Interviewer: The target is lysozyme: MMRISEKGITLIKEFEGCSLTAYPDPGTGGDPWTIGYGWTHSVDGKPVKPGMMIDEATAERLLNTGLVGYENDVSRLVKVKLTQGQFDALVSFAYNLGARTLSSSTLLRKLNAGDYAGAADEFLRWNKAGGKVLNGLTRRREAERALFLS

The starting binder is: MSEERREARREVRRFVRELSKDAKEFAKEYGLSEEEMERIFFYLLSIFMAFLRAIAGAVSFEEFKELLKKMRAIMIALLEAYKKKIEEEKQ

Computed backbone of the complex, before any changes:
């Protein structure tokens, strides 16, 4: 059973940012309150709420917990053998864009047909939000492609 | 949740990480105690959280990113003003 490596975790941490203090959702001004690398669920049995603080070790534990589902989704969706770097890149992709997006992607179709090089290039296409190219997403996809090819 | 909203949340997390980094660099450069640094960071963070609550849902994602840049500039300026005060006290 494949697990994301430290390289994959480092890539995700680089692009997700981290808050050790709970902050409100910028879309609502309130719930869901968020902490760590985007965690909105309970922390040690307590809901995330104003004033909650955690340390980096806890933020990393929460991230690792949240990654399990994405690791399982990638393993379920991919029908070919993966290197560690390929697995890490796909988990990062799914974490950012969702397993459903990966499931319906040309990236996955090419990968499952054995076209690893074509799949690598497909990462670069996923750089838009609201129909607009975002430089941050482009940089993230480039980093994921580089990891996939490593 | 829309991808723009997901990106806004990531922008907030990146902002908070950078704010913490700026506060730590400031504290090291000017010899502030860990307690002083924590107090300054807590005040800056509190201002930022009030800012987030005030603008929630009121602006586009592009406007949100621009406002975050301005907020960081304000927080850097506050750190610089505090630096001047410390330098004057240490003459």
């Amino acid at each position: 059973m494949m697990r994301i490596s430290e390289k994959g975790i480092t890539l995700i941490k680089e692009f997700e940012g981290c808050s050790l203090t709970a902050y409100p959702d910028p879309g609502t001004g309130g719930d869901p309150w968020t902490i760590g690398y985007g965690w909105t669920h309970s922390v040690d049995g307590k809901p995330v709420k104003p004033g909650m603080m955690i340390d980096e070790a806890t933020a990393e534990r929460l991230l690792n917990t949240g990654l399990v589902g994405y690791e399982n989704d990638v393993s379920r969706l991919v029908k070919v053998k993966l290197t560690q770097g390929q697995f890490d890149a796909l988990v990062s992709f799914a974490y950012n864009l969702g397993a459903r997006t990966l499931s319906s992607s040309t990236l996955l179709r090419k990968l499952n047909a054995g076209d690893y090089a074509g799949a690598a290039d497909e990462f670069l296409r996923w750089n838009k939000a609201g129909g607009k190219v975002l430089n941050g997403l482009t940089r993230r996809r480039e980093a994921e492609r580089a990891l996939f090819l490593s | 949740m829309s991808e723009e909203r997901r990106e806004a949340r990531r922008e907030v997390r990146r902002f908070v990480r950078e704010l913490s980094k700026d506060a730590k660099e400031f504290a090291k450069e000017y010899g502030l105690s860990e307690e002083e640094m924590e107090r300054i960071f807590f005040y800056l963070l509190s201002i930022f959280m009030a800012f987030l609550r005030a603008i929630a849902g009121a602006v586009s994602f592009e406007e949100f990113k621009e406002l975050l840049k301005k907020m960081r500039a304000i927080m850097i300026a506050l750190l610089e003003a505090y630096k001047k005060k410390i330098e004057e006290e240490k003459q």

Every structure here is modeled, so each effect on binding is a prediction rather than a measurement.

Does the binder's R17H variant bind less well than the starting design?

Designer: No, it is predicted to bind about as well. Neither arginine nor histidine at this helix 1 position gives a reliable pose, so the start remains the incumbent, our best design so far.

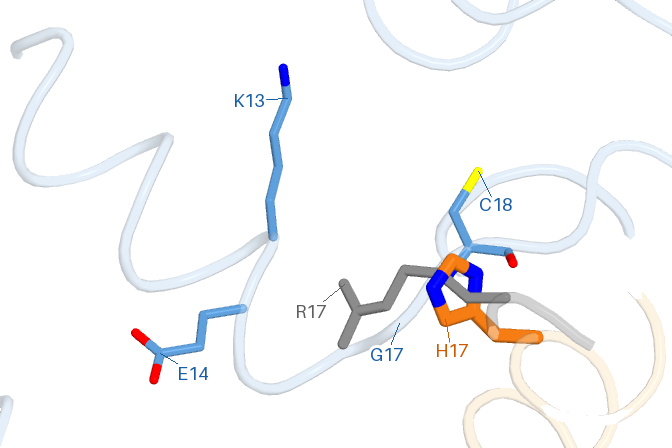
R17H near target K13, E14, G17 and C18, with the old side chain gray, the new one orange and target residues blue. Here and below, any dashes link polar atoms that lie close in one sampled model; the discussion ignores those that don't recur across predictions.

Interviewer: Do L52V and R53H together weaken or strengthen the grip?

Designer: They weaken the predicted grip. Both shorten helix 2 side chains, but neither design docks convincingly, so contacts cannot explain the loss.

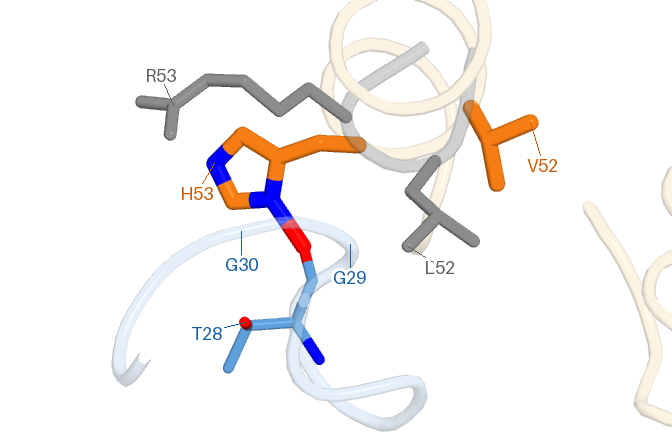
L52V and R53H near target T28, G29 and G30, with the old binder overlaid on the new pose.

Interviewer: True or false: R13E with R53I would boost affinity.

Designer: False; predicted affinity falls. Helices 1 and 2 each lose an arginine, but with the pose still unsettled, the cause is unclear.

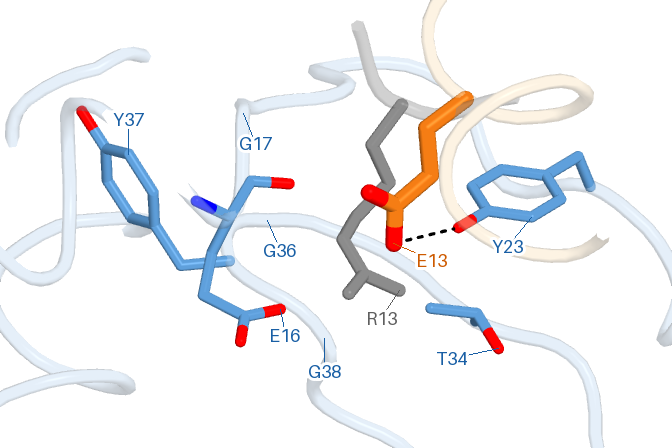
R13E near target E16, Y23 and Y37.

Interviewer: Does the design with E3L and F42L bind less well than the incumbent?

Designer: No, it is predicted to bind better and becomes the incumbent. A credible pose appears: L3 in helix 1 rests against target L97 and A129, while L42 in helix 2 grazes target M53. Leucine plausibly suits that first, nonpolar patch better than charged glutamate, though neither mutation can take the credit alone.

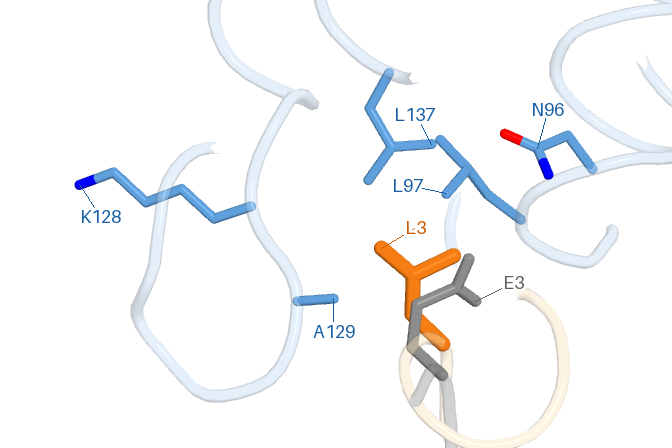
E3L near target L97, A129 and L137.

Interviewer: Do R5E and R10F loosen or tighten that hold?

Designer: They loosen it sharply in the model. In helix 1, R5 forms a salt bridge with target D25, while R10 forms one with target E16 and hydrogen-bonds to the backbone of target N96. The variant has no dependable pose, probably because both acids lose their positive partners.

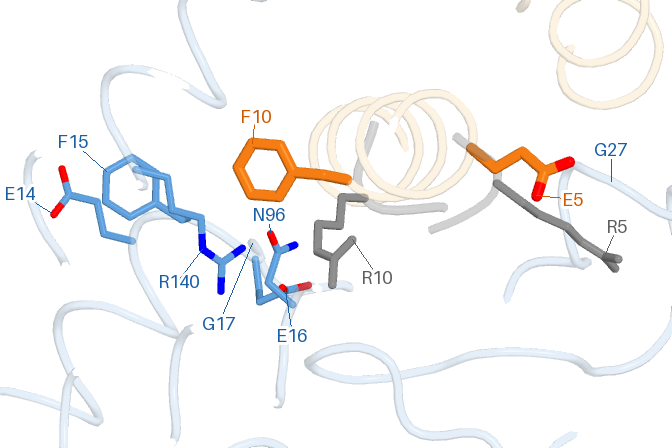
R5E and R10F near target E16, G27, N96 and R140.

Interviewer: True or false: E7G with L52Q would raise affinity.

Designer: False; computed affinity drops steeply. The incumbent's E7, in helix 1, hydrogen-bonds to target N96 and lies against target L137, while its L52 covers target P24. With glycine removing one side chain and glutamine making the other polar, the pose becomes uncertain. Either could be responsible.

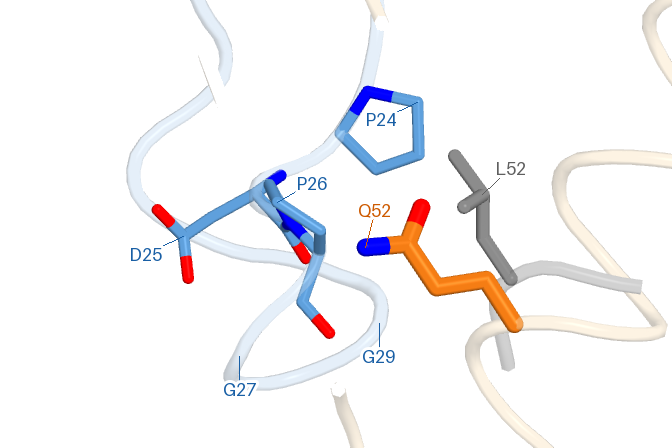
L52Q near target P24, P26 and G29, with the variant overlaid on the earlier pose.

Interviewer: Does the design with E7Q and A56L bind less well?

Designer: Yes, less well by prediction. Glutamine removes the charge beside target N96, and leucine enlarges binder A56, a loop residue touching target T28. Lost charge or crowding might matter, but there is no trustworthy new pose to consult.

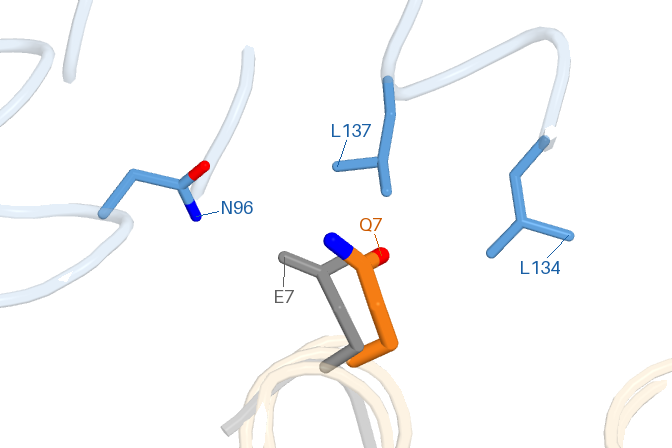
E7Q near target N96, L134 and L137.

Interviewer: Does E7M alone weaken or strengthen the grip?

Designer: It weakens the modeled grip and leaves the placement uncertain. Methionine could still offer nonpolar contact to target L137, but it is a poor hydrogen-bond partner for target N96, suggesting that glutamate's polar tip matters.

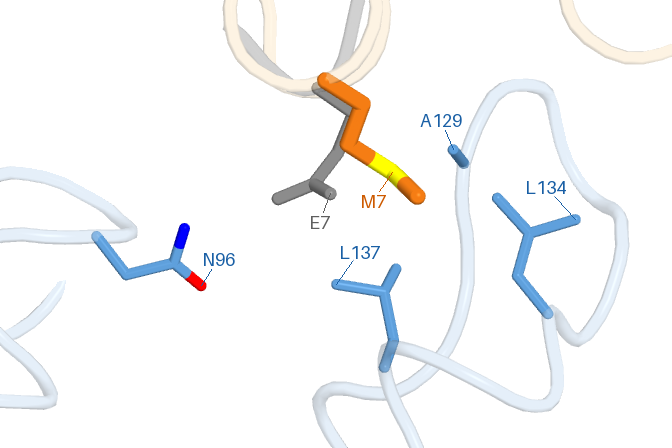
E7M near target N96, A129 and L137.

Interviewer: True or false: L52S would improve affinity.

Designer: False; expected affinity goes down. Leucine meets the nonpolar ring of target P24, whereas the serine design finds no clear pose. Serine is probably too small and polar to cover that ring.

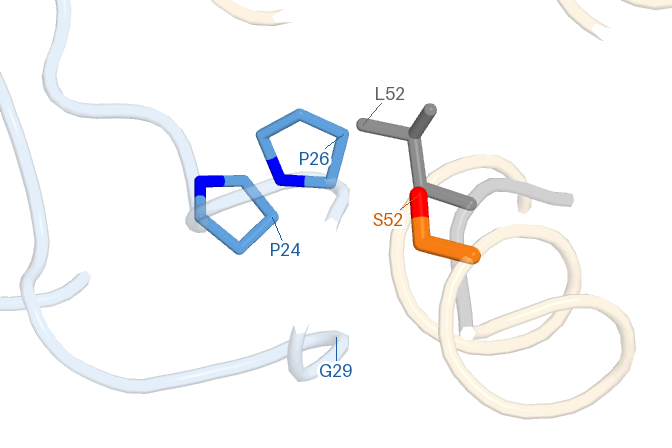
L52S near target P24, P26 and G29.

Interviewer: Does E7R bind less well than the incumbent?

Designer: Yes, it is predicted to bind far less well. A longer, oppositely charged side chain replaces the glutamate that meets target N96 and L137, and the docking becomes unreliable. Every design replacing E7 fares worse, consistent with a preference for an acid here.

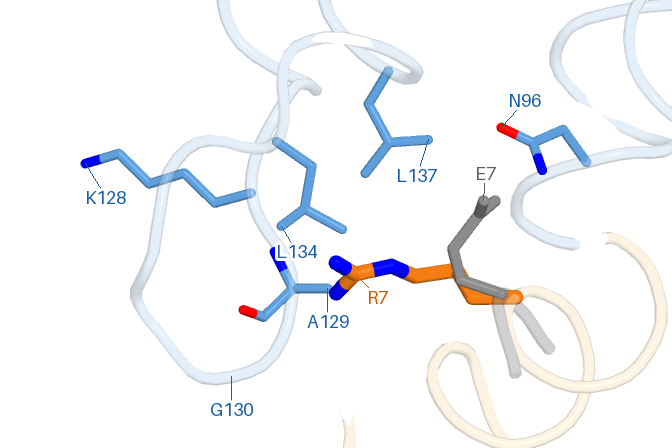
E7R near target N96, K128 and L137, with the variant overlaid on the earlier pose.

Interviewer: Does F41A weaken or strengthen binding?

Designer: It weakens predicted binding. F41 in helix 2 leans on target T21, and the alanine design has no settled placement. A methyl group presumably cannot reach the surface the ring covers.

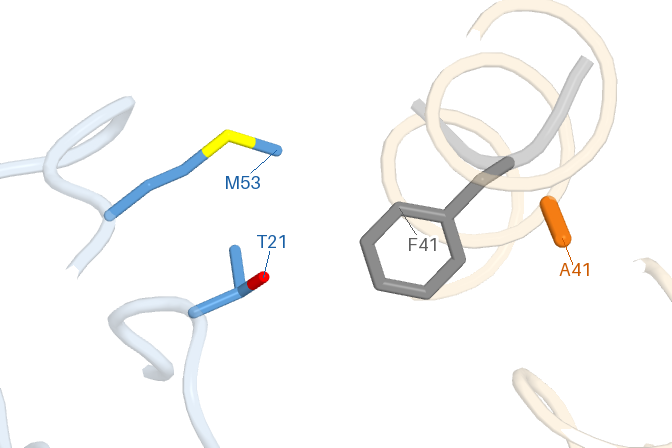
F41A near target T21 and M53, with the variant overlaid on the earlier pose.

Interviewer: True or false: R10M would boost affinity.

Designer: False; predicted affinity falls a long way, and the pose becomes doubtful. Methionine cannot reproduce arginine's salt bridge to target E16 or its hydrogen bond to the target's N96 backbone. Those losses apparently outweigh any relief from removing a positive charge near target R140.

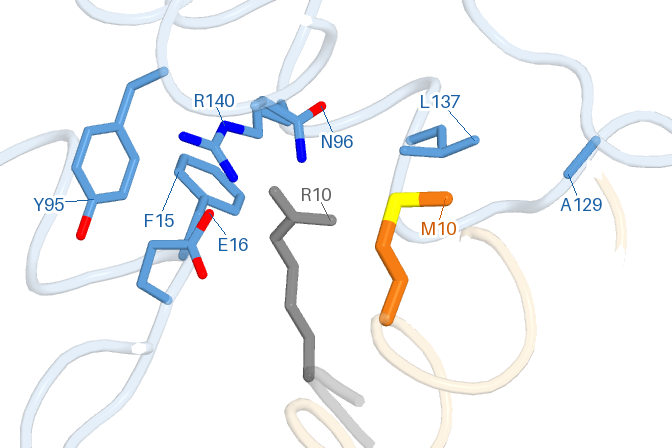
R10M near target E16, N96 and R140.

Interviewer: Does S60D bind less well than the incumbent?

Designer: No, it binds better in the model and is carried forward. Neither serine nor aspartate at this loop position contacts the target consistently. Elsewhere, binder L3 gains contact with target K128, and binder R6 with target N96 and L97. Meanwhile binder R10 lets go of target N96, and binder R13 loses its hydrogen bond to the target's G17 backbone. These mixed shifts do not clearly explain the gain.

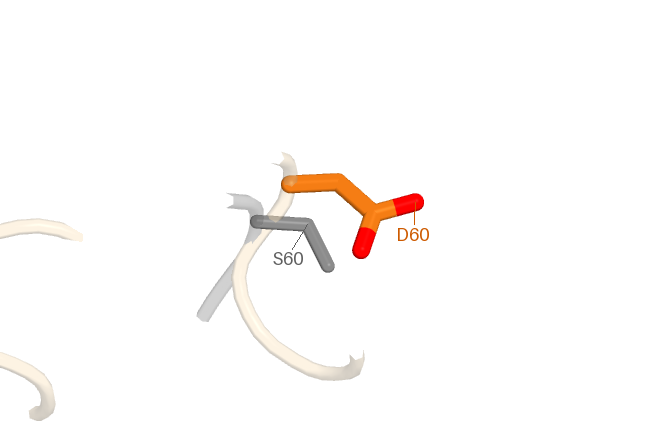
S60D, with no target residue close enough to draw.

Interviewer: Does M49Q weaken or strengthen the grip?

Designer: It strengthens the predicted grip and joins the incumbent. Methionine in helix 2 sits against target W33. Glutamine keeps that contact, touches target G29 and hydrogen-bonds to its backbone. Similar reach with a polar tip probably suits this loop, even though binder F64 eases away from target P26.

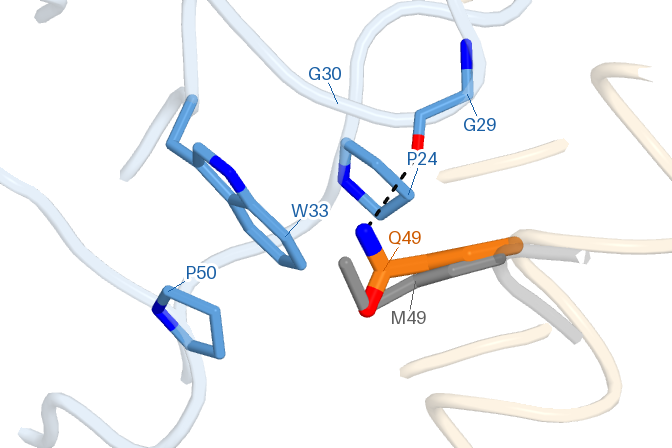
M49Q near target P24, G29 and W33.

Interviewer: True or false: F64N would increase affinity.

Designer: False; computed affinity decreases. F64 in helix 3 only brushes target P26, and asparagine makes no lasting contact. Salt bridges appear from binder R9 and R13 to target D25 and E16, respectively, while helix 1 loses packing against target N96, K128 and A129. The ring may help support the binder's shape, but the contacts leave the cause open.

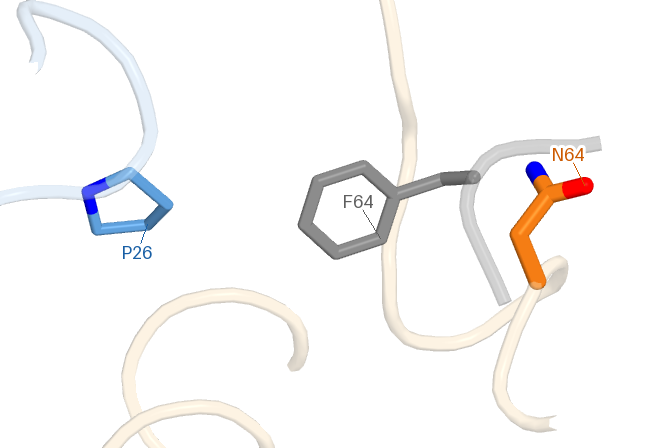
F64N near target P26.

Interviewer: Does F61V bind less well than the incumbent?

Designer: No, it is predicted to bind better, and it is kept. F61 in helix 3 presses against target L134, which valine scarcely reaches. Binder R10 and R13 both gain salt bridges to target E16, although binder L3 loses contact with target K128, and binder E7 with target A129 and L134. The smaller side chain may let helix 1 settle toward that acid.

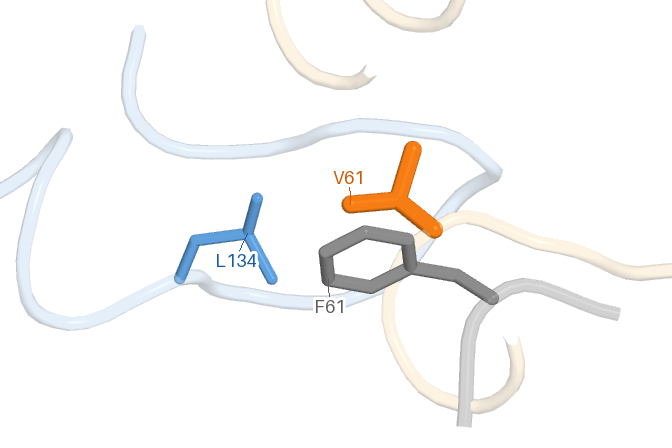
F61V near target L134.

Interviewer: Which design is best overall?

Designer: The one carrying E3L, F42L, M49Q, S60D and F61V. It is predicted to bind far better than the start, with a confidently modeled interface.

Its sequence is: MSLERREARREVRRFVRELSKDAKEFAKEYGLSEEEMERIFLYLLSIFQAFLRAIAGAVDVEEFKELLKKMRAIMIALLEAYKKKIEEEKQ

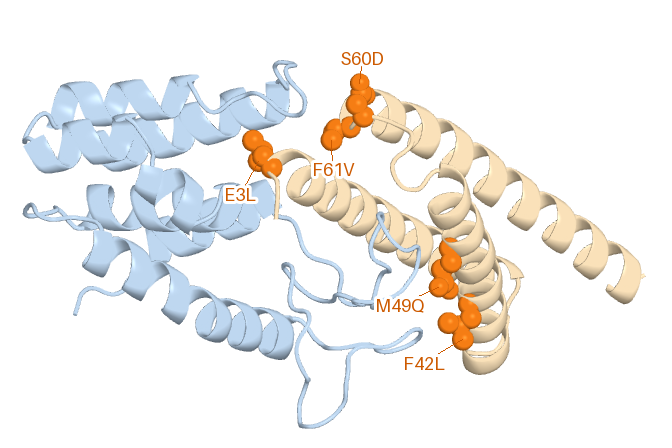
The final complex, with the target pale blue, the binder pale orange and side chains that differ from the start as orange spheres.

Interviewer: What does this target want from a binder?

Designer: The predictions favor helix 1 arginines facing the target's acids: R5 for target D25, and R10 and R13 for target E16. They also favor glutamate at binder position 7, although its hydrogen bond to target N96 is absent from the final model, leaving its packing against target L137.

Nonpolar side chains carry much of the rest. Binder L3 meets target L97 and L137, binder F41 meets target T21, and binder V12, F48 and L52 gather around target P24. Of these, only positions 41 and 52 are probed by single mutations.

At binder position 49, the models prefer glutamine, which combines packing with a backbone hydrogen bond. They favor valine over phenylalanine at 61, phenylalanine over asparagine at 64, and aspartate at 60, which forms a salt bridge with target K132 in the final model. They argue against removing the charge at 10, neutralizing or reversing it at 7, trimming 41 to alanine, or putting a small polar residue at 52.